Substitutions in a minibinder against a DUF503 domain-containing protein

The target was a DUF503 domain-containing protein from Spartinivicinus.

Target sequence: MVIQLLTLFFHLPGCRSLKEKRSRLGGLKDKFGRVTNVAITESDFHDLHQQAEWSVIIMAKDQSTVDRIIAQLELTIDQLDVLLIKITRERL

Starting minibinder sequence: MEVDLELKKFVLTKSEKRLQVRAIFENDENGTGIYLILIASDEDDKFRITLSRADGREILDKEITPEQFEYMVDAIVEYAKRKAEQ

Predicted structure:
């Protein structure tokens, strides 16, 4: 069993409201929010329009399954009107 | 960047109204850590996961589905069993 915490750091160029911020990032919650082995939420910068931090906990049988979920996250992020600046990973 | 943490404490608590798992993961070299809590309450059938830093900063506090709760409890229990066998 592998357990990994990801922290995702975003910039949202031109974002002017918290409503717009949630709209640009909502695809992450929509796609990953009910995945059985994943919990995901915004974890910091809640009141800033052009910055976001999201945290993701992944629990899977092996690292290759974790890596596939990370790849799916990155593909989803590429479709959103945001810039992924940094990912950090902590292996529990 | 990747950081490795180790399980330092695992507690499963069960009462008539609550099932709770607590797991503490820490890095011995720099004192960083993650406190993970999974809770289910019989009274309202709500399931929740909380992660916080060792200094008390909240990372995540979220209601989860029953399916997520069951999987995550089993995952932490399996993880703790493997560590005890080392």
């Amino acid at each position: 069993m592998v357990i990994q915490l990801l922290t995702l750091f975003f910039h949202l160029p031109g974002c002017r409201s918290l409503k717009e911020k949630r709209s640009r990032l909502g695809g992450l919650k929509d796609k990953f929010g009910r995945v059985t082995n994943v919990a995901i939420t915004e974890s910091d910068f809640h009141d800033l329009h052009q910055q976001a931090e999201w945290s993701v906990i992944i629990m899977a049988k092996d690292q290759s399954t974790v890596d596939r979920i990370i790849a799916q996250l990155e593909l989803t992020i590429d479709q959103l009107d945001v810039l992924l600046i940094k990912i950090t990973r902590e292996r529990l | 960047m990747e950081v490795d943490l180790e399980l330092k404490k695992f507690v499963l608590t069960k009462s008539e109204k609550r099932l709770q798992v607590r797991a503490i993961f820490e890095n011995d070299e720099n004192g960083t850590g993650i406190y993970l809590i999974l809770i289910a309450s019989d009274e309202d059938d709500k399931f929740r996961i909380t992660l916080s830093r060792a200094d008390g900063r909240e990372i995540l506090d979220k209601e989860i589905t029953p399916e997520q709760f069951e999987y995550m409890v089993d995952a932490i229990v399996e993880y703790a069993k493997r560590k005890a066998e080392q």

All structures and binding effects described here were predicted by computation, and none was measured.

Step 1. E58L replaced a binder loop glutamate that only grazed target S43. Relative to the parent sequence, here the starting design, the substitution did not appreciably alter the predicted association, and it was not kept. The leucine was just as peripheral, which suggested that it had little surface to bury. Binder K62 gained a hydrogen bond to the backbone of target I40, without evident benefit.

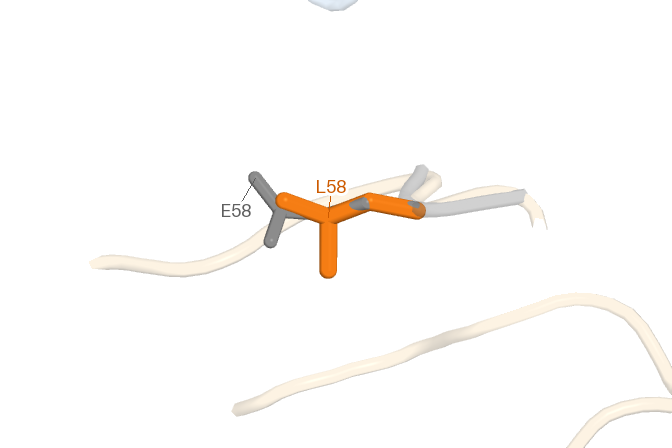
E58L, with the old side chain in gray and the new in orange; target residues, blue in other close-ups, are too distant to be drawn. Each close-up shows one of several predicted models, with close polar atoms joined by dashes; the description keeps to bonds found in a majority of the models.

Step 2. R53K+E67I+Y79G altered one strand position and two helix positions. Binder R53 had formed a salt bridge with target E90, while binder E67 had brushed target T36. Binder Y79 had rested against target I3 and L92 and hydrogen-bonded to the latter's backbone. Predicted binding deteriorated sharply versus the parent sequence, which was retained. The variant could not be placed reliably on the target. Glycine removes the aromatic ring and tends to destabilize helices, making Y79G a plausible cause, although its effect was not isolated.

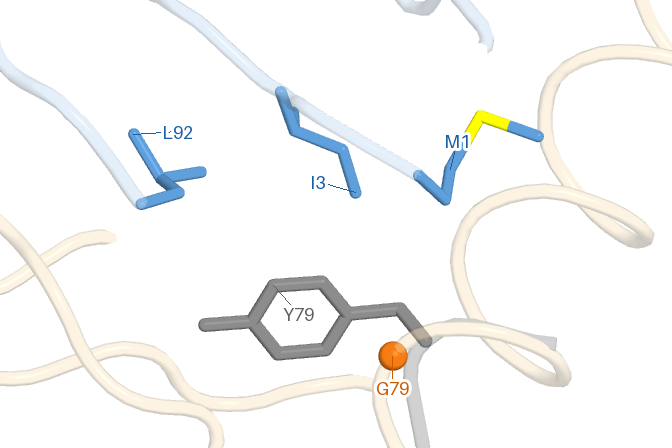
Y79G, with the variant laid onto the parent's pose, beside target M1, I3 and L92.

Step 3. In L36W+R57M+Q68L, binder strand residue L36 and loop residue R57 had made only glancing contact with target M59 and D44, respectively. Q68, in the binder helix, had hydrogen-bonded to the backbone of target G33, V35 and V38 and lain against target R34 and T36. The combination was predicted to destabilize the complex greatly and was discarded. No dependable bound arrangement emerged. Leucine cannot reproduce the hydrogen bonds of the glutamine amide, but the bulky tryptophan or the lost arginine charge may also have contributed.

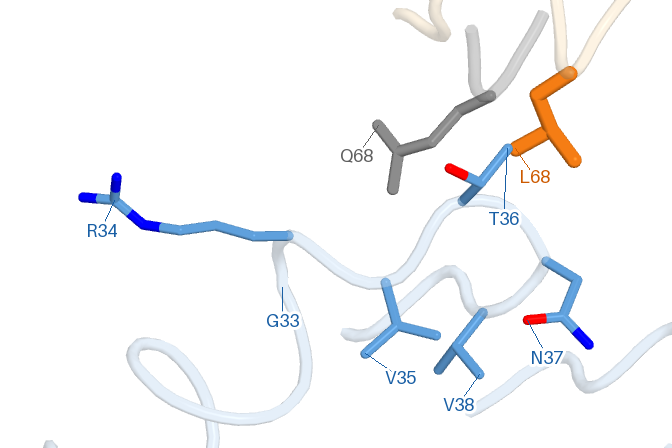
Q68L with target G33, R34, V35, T36, N37 and V38.

Step 4. D4E+L51F+R57K changed binder strand residue L51, which had sat against target L5 and I57, and binder loop residues D4 and R57, which had skimmed target R91 and D44, respectively. Relative to the parent sequence, the set weakened the predicted association and was not kept. Binder K57 formed salt bridges with target D44 and E53, and the bond from binder K62 to target I40 appeared again. Binder E4 stayed marginal, while F51 kept target I57 but lost target L5. A poorly fitting ring may have outweighed the new salt bridges.

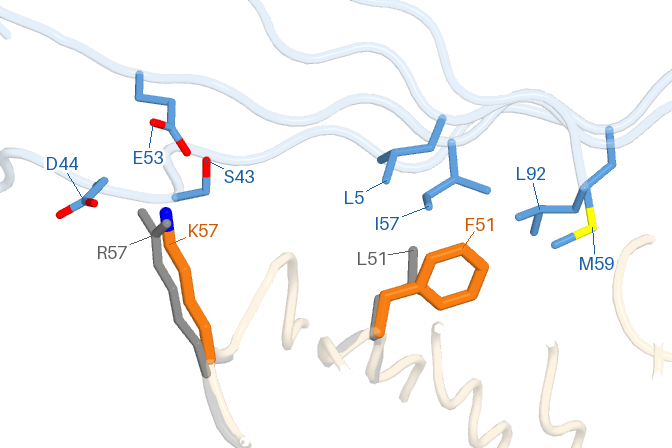
L51F+R57K with target L5, S43, D44, E53, I57, M59 and L92.

Step 5. V3T+Y71W+E78K involved binder loop residue V3, whose backbone had paired with that of target R89 and R91, and two helix residues. Binder Y71 had contacted target T36, N37 and M59 and hydrogen-bonded to the M59 backbone, and binder E78 had leaned on target M1. Modelled binding deteriorated, so the parent sequence stood. Threonine preserved the backbone pairing, tryptophan reached target A60 but lost the hydrogen bond, and lysine scarcely met target M1. Binder Q68 also lost target G33 and R34, and binder M72 lost target A39, possibly because the larger ring displaced the helix.

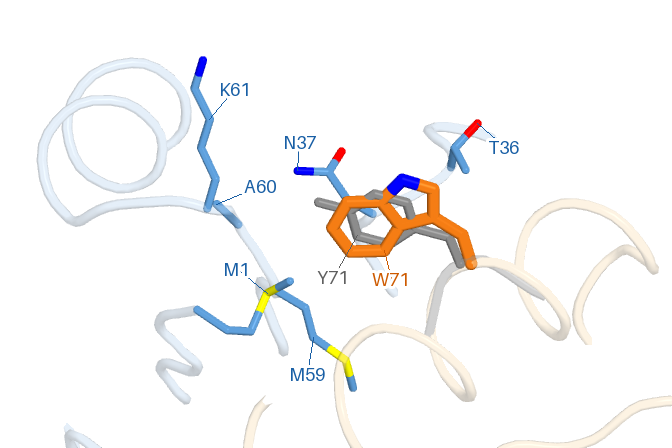
Y71W with target M1, T36, N37, M59, A60 and K61.

Step 6. L51N put a polar amide in place of the binder strand leucine that contacted target L5 and I57. The substitution destabilized the modelled complex and was dropped. Asparagine hardly reached either residue, and the surrounding contacts shifted. Binder L38, I49 and I59 gained contacts with target I3, I57 and S55, respectively, while binder I34 lost target L5 and binder L60 lost target A39. This nonpolar face of the target's strands probably offered little to repay the cost of stripping water from an amide.

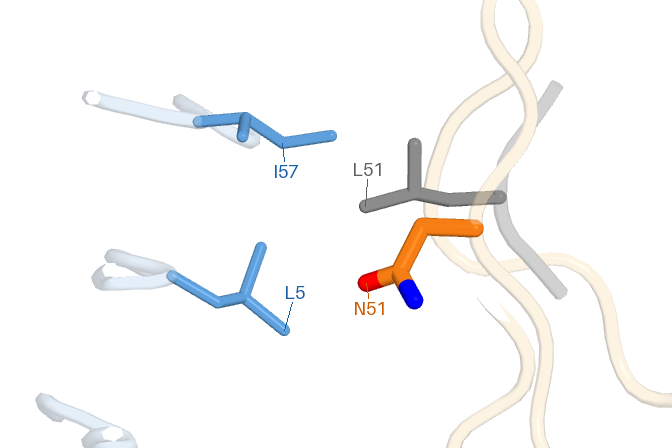
L51N with target L5 and I57.

Step 7. L60I exchanged a binder strand leucine, which had lain against target A39, I40 and T41, for its isomer. The substitution strengthened the predicted association, and the variant became the parent sequence. Isoleucine contacted target T41, S55 and I57. Binder I49 now met target A39, and binder K62 bonded to the backbone of target I40. A β-branched side chain generally suits a strand, and here its shape may also have fitted the target's sheet more closely.

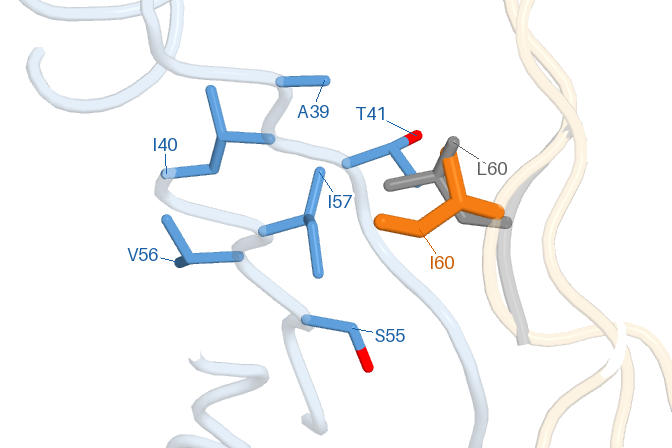
L60I with target A39, I40, T41, S55, V56 and I57.

Step 8. L5Y changed a residue in the binder's N-terminal loop that had touched target L92 and shared a backbone hydrogen bond with target R91. Predicted binding improved over the parent sequence, and the substitution was carried forward with L60I. Tyrosine kept the contact with target L92 and hydrogen-bonded to target E90. The backbone bonds from binder positions 3 and 5 to target R91 were lost, as were the contacts of binder I34 and L51 with target L5. A ring bearing a hydrogen-bond donor apparently suited the target's partly acidic, partly nonpolar C-terminus well enough to offset these losses.

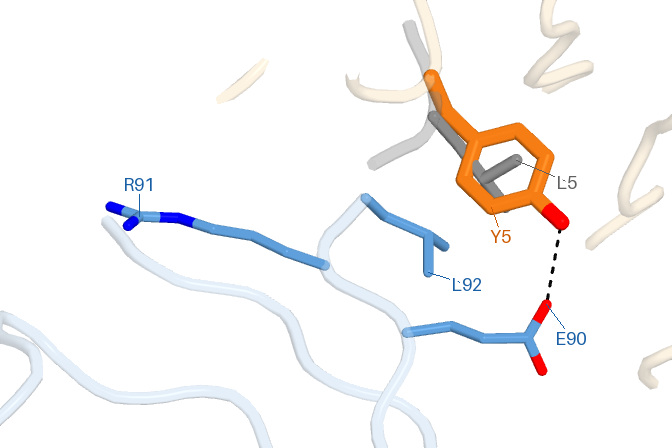
L5Y with target E90, R91 and L92.

Step 9. E58I replaced the binder loop glutamate at the fringe of target S43. It left the predicted stability of the complex essentially unchanged and was not adopted. Isoleucine remained at the fringe, although binder I60 gained target V56 and the intermittent bond from binder K62 to target I40 was seen again. Together with step 1, this suggested that a hydrophobic side chain added little here.

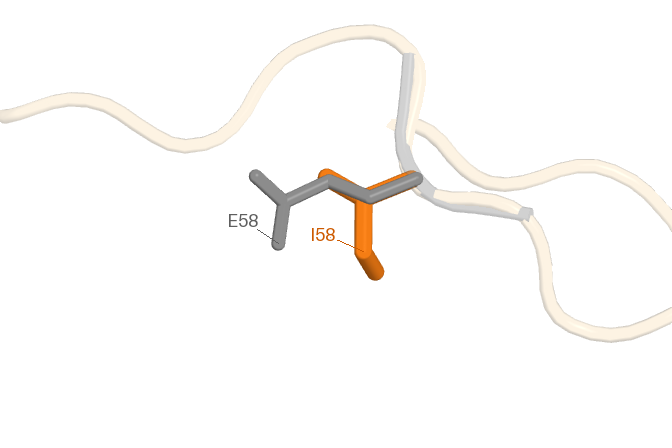
E58I, with no target residue near enough to be drawn.

Step 10. In F25L+Q68R+E78L, binder strand residue F25 had contacted target L92, and binder helix residue E78 had contacted target M1. Binder Q68 had lain along target R34, V35 and T36 while bonding to the backbone of target G33, V35 and V38. Relative to the parent sequence, the combination greatly weakened the predicted association and was rejected. Both leucines kept the earlier contacts, and binder E2 and V3 gained interactions along target residues 89 to 91. Arginine, however, lost target R34 and V35, and binder M72 lost target V38 and A39. As in step 3, the result pointed to a specific fit between glutamine and this target loop, although Q68 was never changed alone.

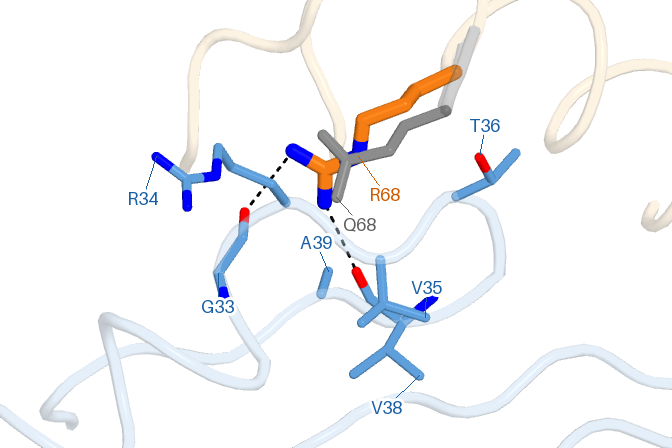
Q68R with target G33, R34, V35, T36, V38 and A39.

Step 11. K62T shortened a binder strand lysine that, in this comparison, had only light contact with target G33, I40 and T41. Computed binding held steady, and the parent sequence was retained. Threonine hydrogen-bonded to target K29, while binder E78 lost target M1. These changes may have cancelled, or each may have been worth little.

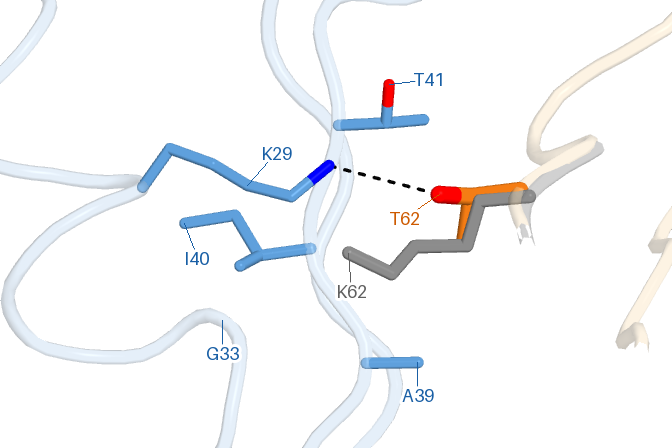
K62T with target K29, G33, A39, I40 and T41.

Step 12. I59L altered a binder strand residue that rested on target L5. The modelled complex was about as stable as before, and the substitution was not kept. Leucine maintained the contact, and binder L51, I60 and K62 picked up interactions with target L5, A39 and I40, respectively. Either isomer seemed adequate, and the added contacts brought no clear advantage.

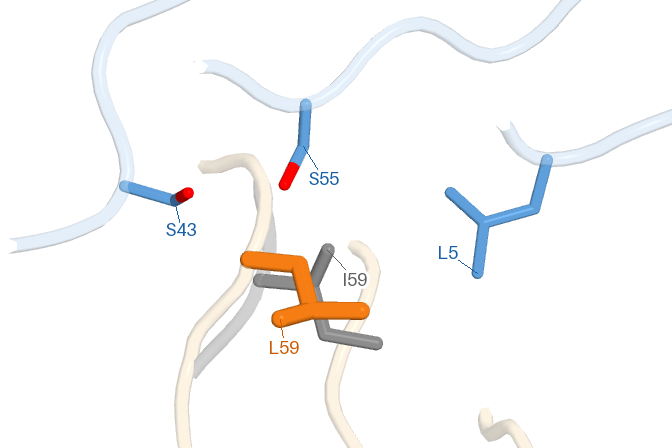
I59L with target L5, S43 and S55.

Step 13. V3T+E26T+R57K changed binder loop residue V3 and strand residue E26, neither in persistent contact with the target, and binder loop residue R57, which by now formed a salt bridge with target E53. Relative to the parent sequence, the set strengthened the predicted association, and all three substitutions were carried forward. Binder K57 bridged both target D44 and E53. Binder T3 met target L92, binder D4 gained hydrogen bonds to the backbone of target R91, and binder T26 made no lasting contact. Both the double salt bridge and the better anchored N-terminus were plausible causes. Neither was isolated, and R57K and V3T had each belonged to an unfavorable combination in steps 4 and 5.

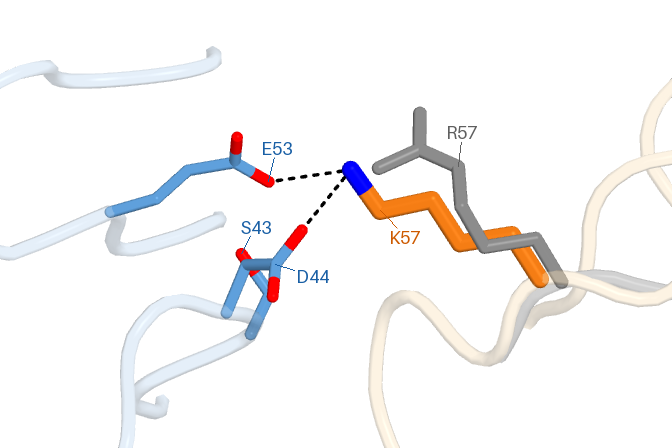
R57K with target S43, D44 and E53.

Step 14. Y71F removed the hydroxyl from the binder helix tyrosine that contacted target T36, N37 and M59 and bonded to the M59 backbone. Predicted binding held steady versus the parent sequence, which stayed in place. Phenylalanine kept the packing without the hydrogen bond, and binder Y79 lost target M1. The ring therefore appeared to matter more than its hydroxyl.

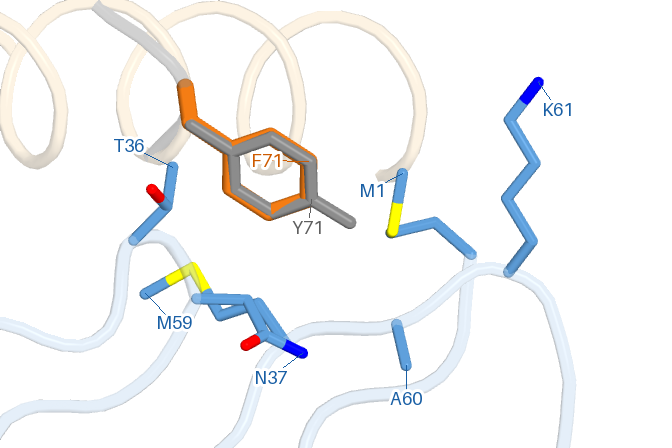
Y71F with target M1, T36, N37, M59, A60 and K61.

Step 15. K9E+Y71F+R82E combined the same substitution with two charge reversals. Binder strand residue K9 had no stable target contact, and binder helix residue R82 had only brushed target M1. The combination was predicted to leave the complex about as stable as before and was not adopted. Phenylalanine behaved as in step 14, binder E9 stayed uninvolved, and binder E82 lay against target M1 and bonded to its backbone. That bond may have been too exposed to water to contribute much.

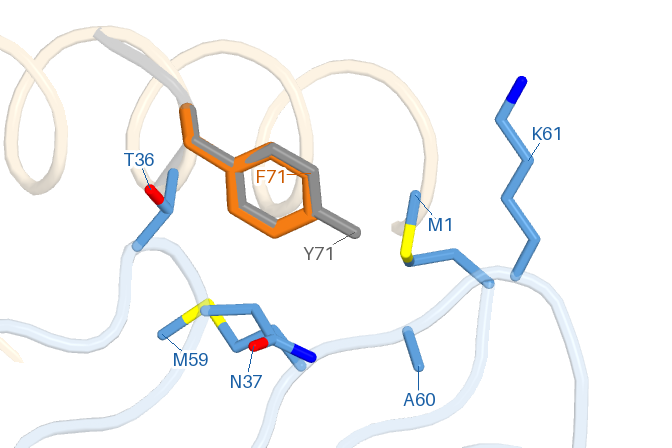
Y71F, as part of K9E+Y71F+R82E, with target M1, T36, N37, M59, A60 and K61.

Step 16. D4L replaced the binder loop aspartate that lay against target R91 and hydrogen-bonded to its backbone through both main chain and side chain. Relative to the parent sequence, the substitution weakened the predicted association and was discarded. Leucine made only faint contact with target R91, and binder T3 lost target L92. The carboxylate had probably helped hold the binder's N-terminus along the target's last strand.

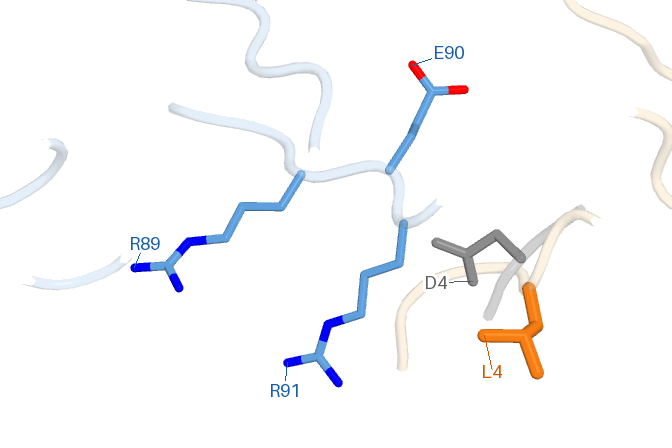
D4L with target R89, E90 and R91.

The best design overall carried V3T+L5Y+E26T+R57K+L60I. It was predicted to bind far better than the starting design, and its interface was modelled with confidence.

Final sequence: METDYELKKFVLTKSEKRLQVRAIFTNDENGTGIYLILIASDEDDKFRITLSRADGKEIIDKEITPEQFEYMVDAIVEYAKRKAEQ

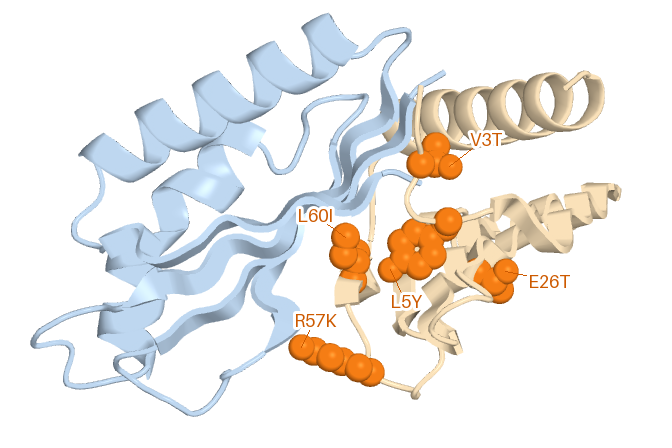
The final complex, with the target in pale blue, the binder in pale orange and the side chains that differ from the start as orange spheres.

Against the nonpolar face of the target's strands, the predictions favored aliphatic binder side chains: leucine at 51 and isoleucine at 60 by target I57, and either isomer at 59 by target L5. In the binder helix, they favored glutamine at 68 to bond with the backbone of target G33, V35 and V38, and tyrosine or phenylalanine at 71. Binder M72, A75 and I76, which were never varied, covered target M59, and binder Y79 spanned target M1, I3 and L92.

Around this core, the predictions favored polar groups with specific partners. These were binder aspartate at 4 for the backbone of target R91, binder tyrosine at 5 and arginine at 53 for target E90, and binder lysine at 57 for target D44 and E53. The preferences at binder positions 53, 57, 68 and 79 rested only on combined substitutions, while positions 58 and 62 tolerated the changes tried. The predictions argued most directly against asparagine at binder position 51 and leucine at 4 and, less certainly, against larger rings at 51 or 71, replacement of Q68 and glycine at 79.